The target is a DUF6711 family protein from Lactococcus lactis subsp. cremoris.

Target sequence: MCVYFYSIAPVIAQKTKLDIKWGPLSDSEVADILQRINQPFFVVIYPDPQIGRQRSKTFYAGDSTMPSYSWNDKFKAMKWENLSVNLIEK

Starting minibinder: NSKNELVNVILILLLGGRTAVKTVQLTKSEAEELIRIAEEAGPEKASIKSLRRMAPILARKGKKLKVEATDEDGETATFTDTKTAEVTVTTEAQ

Folding the sequences together gives this model.
């Protein structure tokens, strides 16, 4: 009677955490990303592998790295590198 | 007016083993529509049909979403202007 166990076990809040690491970015791409995540809260639509489909939740930005501006051999151009952000479910 | 409130949205798509991330600011009603379309997309990968429905919403904000893939009906979409990212999804008990 697996259904009955839902009524016995208390629901523990499940919080989703997203870690995003971008590849090399242009100036405008970095600015756009930072402008959005520097807001208090934002909606993220993401593929959830546990349910096998897209879902959405409200997140806030936790830890982030400062991107560095450096020469990139692949693009033969200066790019912003290593932008990384933790997004935490509100 | 909560429907005219601007909402920052991050759209993360996984198609063919690639991860694309789009950031956009939408009205609340636009964001709700985008969410509805995305959640209807079904399992494992973005549906070409759902991506084509999302494209006009994003285009009104100057964001392009094209996916290059061919479905069983021979329809194609081009996935351009999307930067690759690594995304890790973790669910933790709190």
């Amino acid at each position: 009677m697996c259904v009955y166990f839902y009524s016995i076990a208390p629901v523990i809040a499940q919080k989703t955490k997203l870690d995003i690491k971008w590849g090399p970015l242009s100036d405008s791409e970095v600015a756009d990303i930072l402008q959005r995540i520097n807001q208090p809260f934002f909606v993220v639509i993401y593929p959830d592998p546990q349910i096998g489909r897209q879902r959405s939740k409200t997140f806030y930005a936790g830890d982030s790295t400062m991107p560095s501006y450096s020469w990139n051999d692949k693009f033969k151009a200066m790019k912003w590198e290593n932008l990384s952000v933790n997004l935490i479910e509100k | 007016n909560s429907k005219n409130e601007l909402v920052n949205v991050i759209l993360i798509l996984l198609l063919g083993g690639r991860t694309a991330v789009k950031t956009v600011q939408l009205t609340k009603s636009e964001a709700e529509e985008l969410i509805r379309i995305a959640e209807e997309a079904g399992p494992e990968k973005a549906s070409i049909k759902s991506l084509r429905r999302m494209a006009p919403i994003l285009a009104r904000k100057g964001k392009k979403l094209k996916v290059e893939a061919t479905d069983e009906d021979g329809e194609t979409a081009t996935f351009t202007d999307t930067k690759t990212a690594e995304v890790t999804v973790t669910t933790e008990a709190q």

All structures and shifts in binding here are computed predictions, not measurements.

Q: The binder's helical Glu39 meets the target's Arg55 and hydrogen-bonds to Ser56, while its Glu92 pairs backbones with the target's Lys15. Predicted gain, loss or no change from E39D+E92K?

A: A large loss, so the starting design remains the parent, the best so far. Lys92 keeps its backbone bond, but the shorter Asp39 only grazes the target. Lost reach or new positive charge near Lys15 could be responsible.

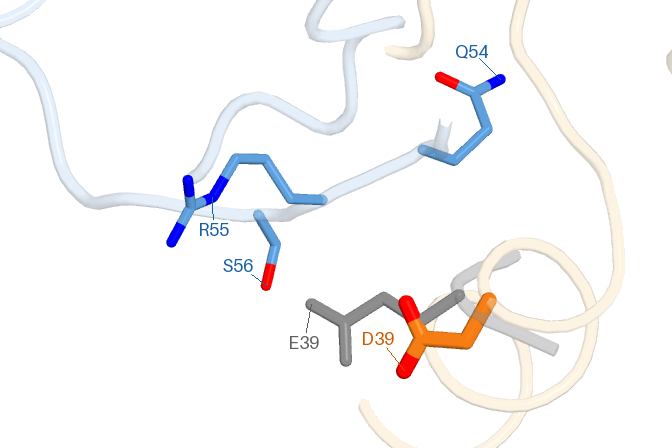
E39D beside the target's Gln54, Arg55 and Ser56, with the old side chain gray, the new one orange and target residues blue. In every panel, a dashed line is a polar contact in that particular model; the description keeps to bonds found in a majority of the models.

Q: The binder's Val9 rests on the target's Ile45, and its Ala93 brushes the target's Ile12, Ala13 and Gln14. After V9T+A93E, does the modelled binder bind more or less avidly?

A: Far less avidly, it seems, and both changes are dropped. Thr9 still meets Ile45 and Glu93 makes little contact, while the binder's Glu39 loses Arg55 and Ser56. A hydroxyl against hydrophobic Ile45 may be costly, though neither change is tested alone.

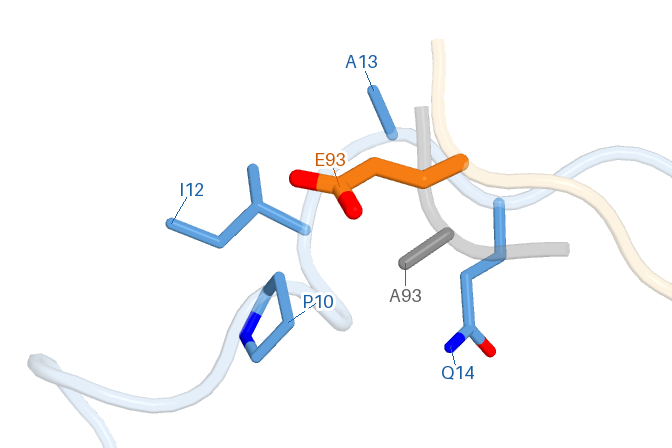
A93E beside the target's Pro10, Ile12, Ala13 and Gln14.

Q: On the binder's first strand, Val7 touches the target's Val43, and Asn8 pairs with Val43's backbone and leans on the target's Arg36. What's V7Y+N8F likely to do to predicted binding?

A: Likely diminish it greatly, so the parent stays. The binder can no longer be placed reliably on the target. Perhaps adjacent aromatic rings are too bulky to let the strands pair.

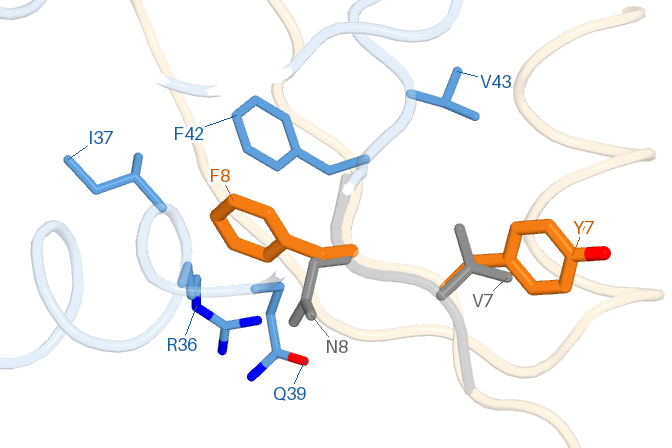
V7Y+N8F near the target's Arg36, Ile37, Gln39, Phe42 and Val43.

Q: Further along that strand, the binder's Leu14 lies against the target's Pro47. Gain, loss or no change in predicted binding from L14P?

A: Gain, and this becomes the parent. Pro14 keeps the Pro47 contact, and the binder's Gln25 reaches the target's Arg36. Proline may stiffen the backbone in a useful shape. The binder's Glu39 loses its contacts here too, so they appear dispensable.

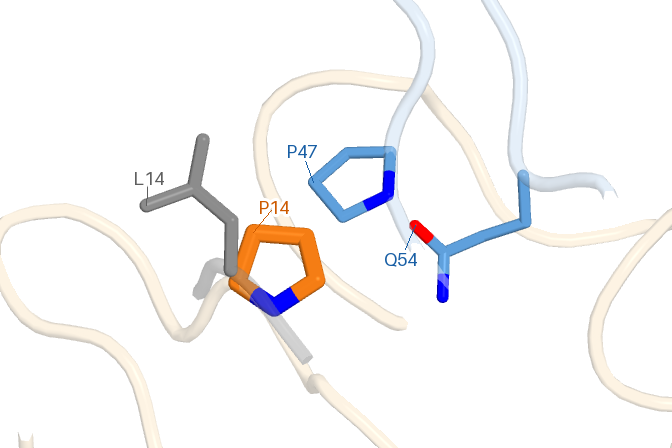
L14P with the target's Pro47 and Gln54.

Q: In the binder's helix, Leu34 sits on the target's Ile45, and Ala41 skims the target's Arg53 and Gln54. After L34I+A41R, does the modelled binder hold on more or less avidly?

A: Much less avidly, it seems, and the pair is discarded. Ile34 keeps only faint contact with Ile45, and Arg41 just grazes Arg53. Looser packing or repulsion between the arginines could explain the loss.

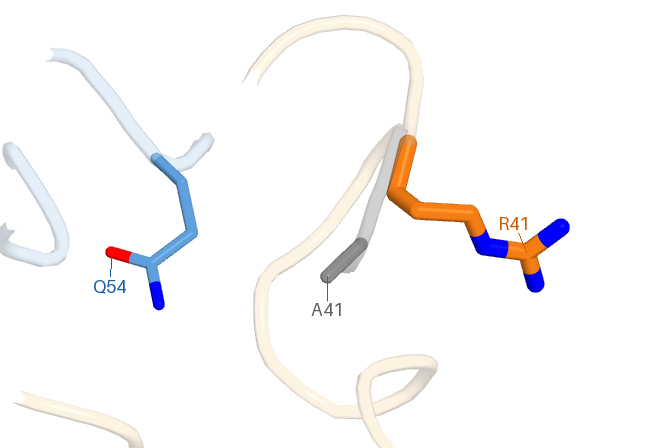
A41R next to the target's Gln54.

Q: In the same helix, the binder's Ile35 contacts the target's Ile45 and Ser56, while its Ala38 lightly touches Ile45 and Gln54. What's I35Y+A38I likely to do to computed binding?

A: Likely diminish it sharply, so neither is kept. No dependable bound arrangement emerges. Enlarging both side chains on one helical face plausibly crowds the target.

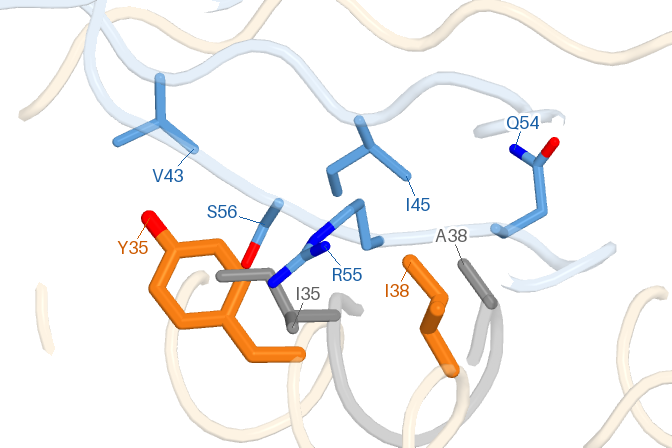
I35Y+A38I facing the target's Val43, Ile45, Gln54, Arg55 and Ser56.

Q: The binder's Ala41 is still at the fringe of the target's Arg53 and Gln54. Predicted gain, loss or no change from A41E?

A: Essentially no change, and the parent stands. Glu41 lies against Gln54 and forms a backbone hydrogen bond with it, to no evident benefit. This position can apparently accept a longer side chain, at least an acidic one.

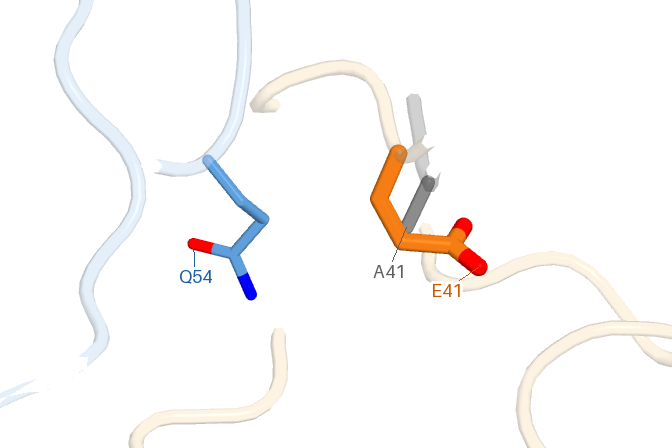
A41E next to the target's Gln54.

Q: The binder's Lys22 and Val67, on its second and third strands, have no lasting contact with the target. After K22L+V67P, is modelled binding more or less avid?

A: More avid, it seems, and both changes enter the parent. Neither new residue engages the target steadily. Elsewhere, the binder's Lys83 gains the target's Leu25, while its Asn8 and Gln25 lose contacts with the target's Arg36. These shifts don't explain the gain, which may come through the binder's own fold.

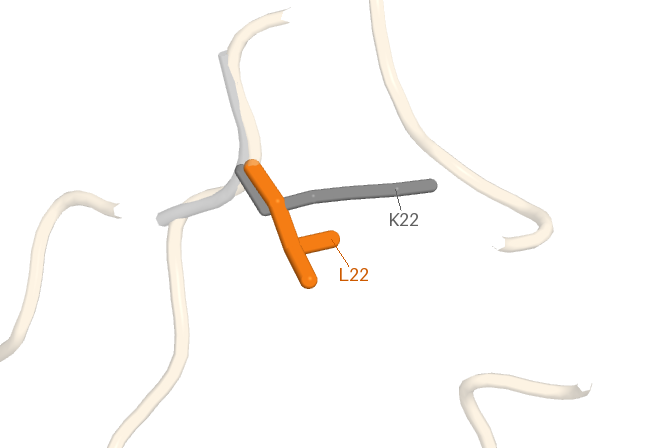
K22L, with no target residue close enough to be drawn.

Q: The binder's Ile35 meets the target's Ile45 and Ser56, and its Glu86 pairs backbones with the target's Lys21. What's I35V+E86L likely to do to predicted binding?

A: Likely nothing, so the parent is retained. Val35 and Leu86 preserve those contacts. A smaller hydrophobic residue seems sufficient at 35, and the backbone bond at 86 needs no particular charge.

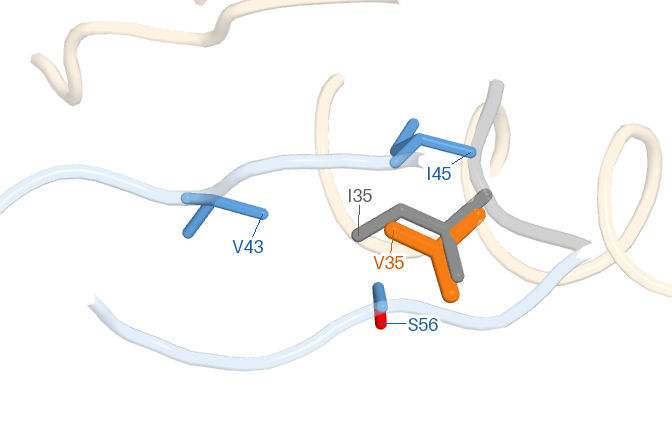
I35V against the target's Val43, Ile45 and Ser56.

Q: The binder's Leu34 rests on the target's Ile45, while its Thr91 touches the target's Gln14 and hydrogen-bonds to Gln50. Predicted gain, loss or no change from L34I+T91V?

A: No real change, and neither is adopted. Val91 trades the hydrogen bond for simple contact with Gln50. Ile34 again pulls back from Ile45, now without apparent cost. That makes Arg41 the likelier cause of the L34I+A41R loss, although the parent and the accompanying change differ.

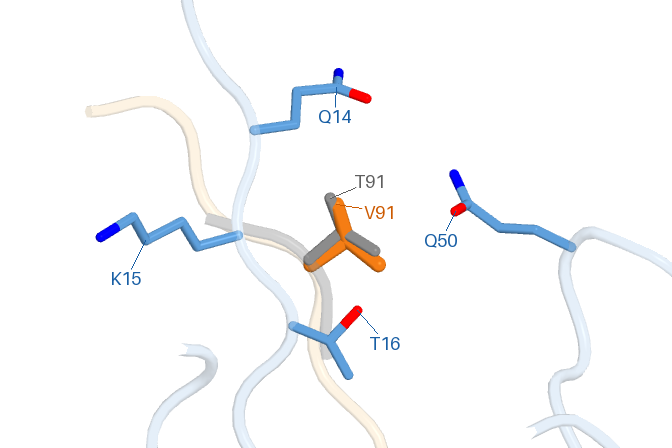
T91V among the target's Gln14, Lys15, Thr16 and Gln50.

Q: The binder's Ile10 lies on the target's Phe42 and Val44 and pairs with the backbone of Val43 and Ile45. Its terminal Gln94 touches the target's Ala13 and Lys15, bonding to Ala13's backbone. After I10V+Q94R, does the modelled binder bind more or less avidly?

A: Apparently neither; binding looks unchanged, and the parent stays. Val10 keeps all of isoleucine's partners, probably because it too is branched, hydrophobic and suited to strands. Arg94 retains the backbone bond and the Lys15 contact.

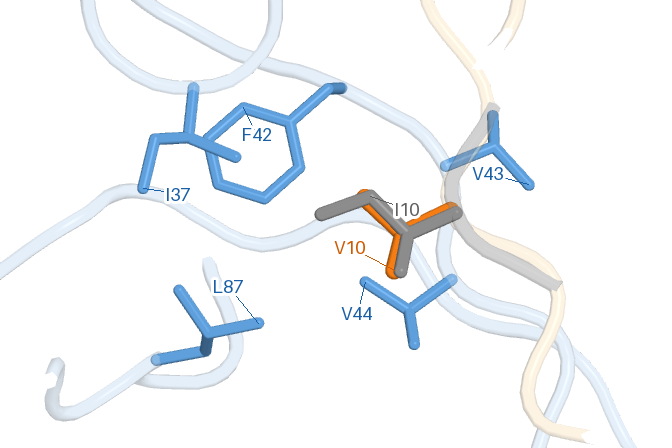
I10V near the target's Ile37, Phe42, Val43, Val44 and Leu87.

Q: The binder's Ile35 still faces the target's Ile45 and Ser56, and its Glu86 still pairs with the target's Lys21. What's I35P+E86K likely to do to computed binding?

A: Likely nothing, and they are not carried forward. Both new residues keep the old contacts. Proline usually disturbs a helix, but its compact ring seems to fit here. Position 86 tolerates charge reversal, presumably because it binds through its backbone.

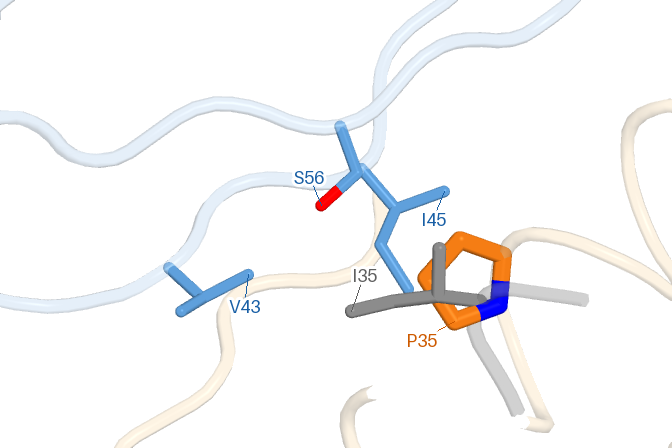
I35P against the target's Val43, Ile45 and Ser56.

Q: The binder's Val9 touches the target's Ile45, and its Ala85, on the fifth strand, sits against the target's Trp22. Predicted gain, loss or no change from V9R+A85Y?

A: A large loss, leaving the parent in place. The predicted complex becomes too uncertain to read contacts from. Arginine may suit Ile45 poorly, as threonine may have, or tyrosine may crowd Trp22.

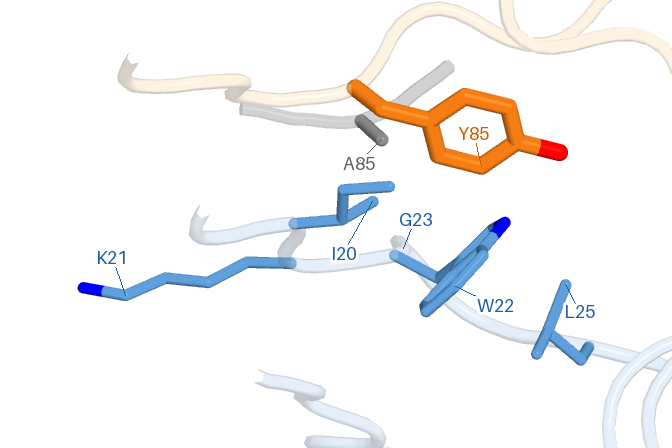
A85Y by the target's Ile20, Lys21, Trp22, Gly23 and Leu25.

Q: In the parent, the binder's loop residue Glu44 has no stable target contact, while its Lys83 touches the target's Leu25 and forms a salt bridge with Glu29. After E44L+K83M, is modelled binding more or less avid?

A: More avid, it seems, giving a new parent. Leu44 settles against the target's Pro47, Gly52 and Arg53. Met83 gives up the salt bridge but keeps touching Leu25 and Glu29 and adds the target's Trp22 and Ile33. The binder's Glu39 also bonds to Ser56 again. Burying more nonpolar surface probably helps, though the credit cannot be divided between the changes.

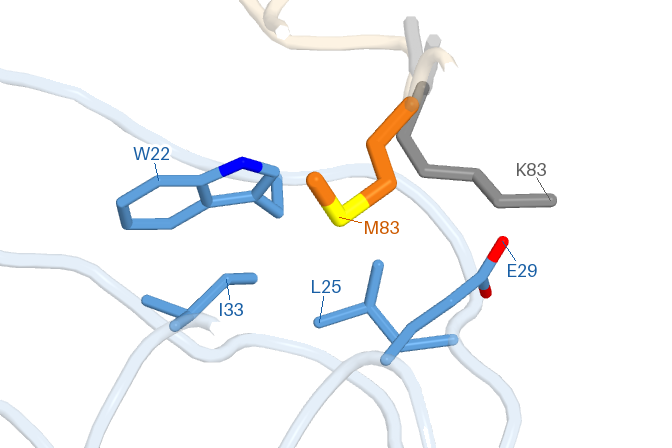
K83M among the target's Trp22, Leu25, Glu29 and Ile33.

Q: The binder's Ile12 lies on the target's Val44, Tyr46 and Pro47, and its backbone bonds to Ile45 and Gln54. Its Ala38 just brushes Ile45 and Gln54. What's I12V+A38V likely to do to predicted binding?

A: Likely nothing, so the parent holds. Val12 loses Val44 but keeps the rest, while Val38 sits more fully against Ile45 and Gln54. The effects may cancel, or both may be small.

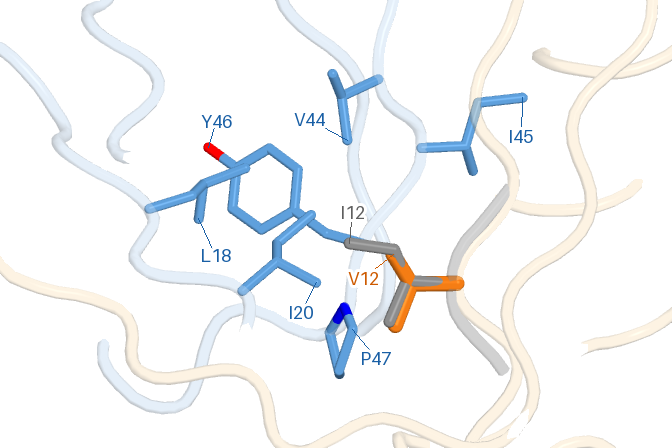
I12V near the target's Leu18, Ile20, Val44, Ile45, Tyr46 and Pro47.

Q: The binder's Ala38 remains in light contact with the target's Ile45 and Gln54, and its Glu92 pairs backbones with the target's Lys15. Predicted gain, loss or no change from A38Y+E92Q?

A: Loss, and the pair is set aside. Gln92 keeps its backbone bond. Tyr38 presses on Ile45 and Gln54, and Gln54's hydrogen bond passes from the backbone of the binder's Ile12 to that of its Leu44. The ring may be too large, or negative charge at 92 may matter near the target's lysines, which would also fit the loss with E39D+E92K.

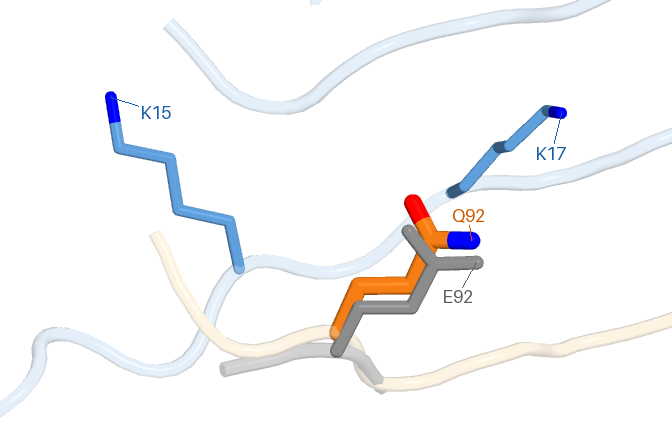
E92Q beside the target's Lys15 and Lys17.

The best design carries L14P+K22L+E44L+V67P+K83M. It is predicted to bind far better than the start, with a confidently modelled interface.

Final sequence: NSKNELVNVILILPLGGRTAVLTVQLTKSEAEELIRIAEEAGPLKASIKSLRRMAPILARKGKKLKPEATDEDGETATFTDTMTAEVTVTTEAQ

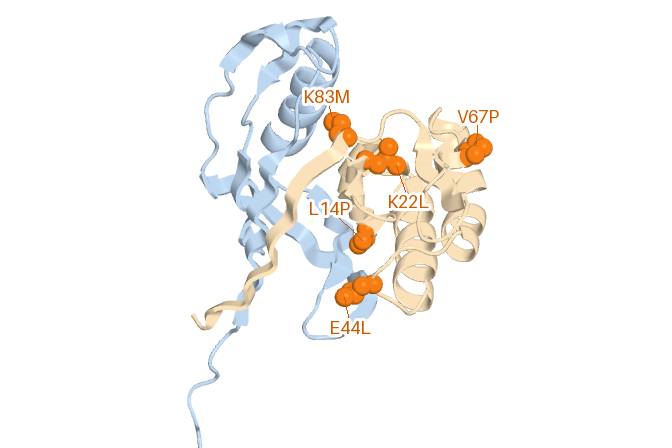
The final complex, with the target pale blue, the binder pale orange and side chains that differ from the start as orange spheres.

The predictions favor a binder that pairs backbones with two stretches of the target: binder residues 8 to 12 along Val43 to Ile45, and 84 to 94 along Gly23 back to Ala13. On the first strand they favor modest hydrophobic side chains at 7, 9, 10 and 12, with proline at 14 against the target's Pro47. On the other, the binder's Ala85, Val87 and Val89, never successfully replaced or not tested, cover the target's Trp22, Ile20 and Leu18, while 86, 91 and 94 accept substitutions.

Compact nonpolar residues suit binder positions 34, 35 and 38 over the target's Ile45. Leucine at 44 and methionine at 83 are favored together, as are leucine at 22 and proline at 67, away from the interface.

The predictions argue against aromatic bulk at binder positions 7, 8, 35, 38 and 85, polar residues at 9, arginine at 41 and giving up glutamate at 92. Each of these warnings comes from paired changes, so each remains an inference.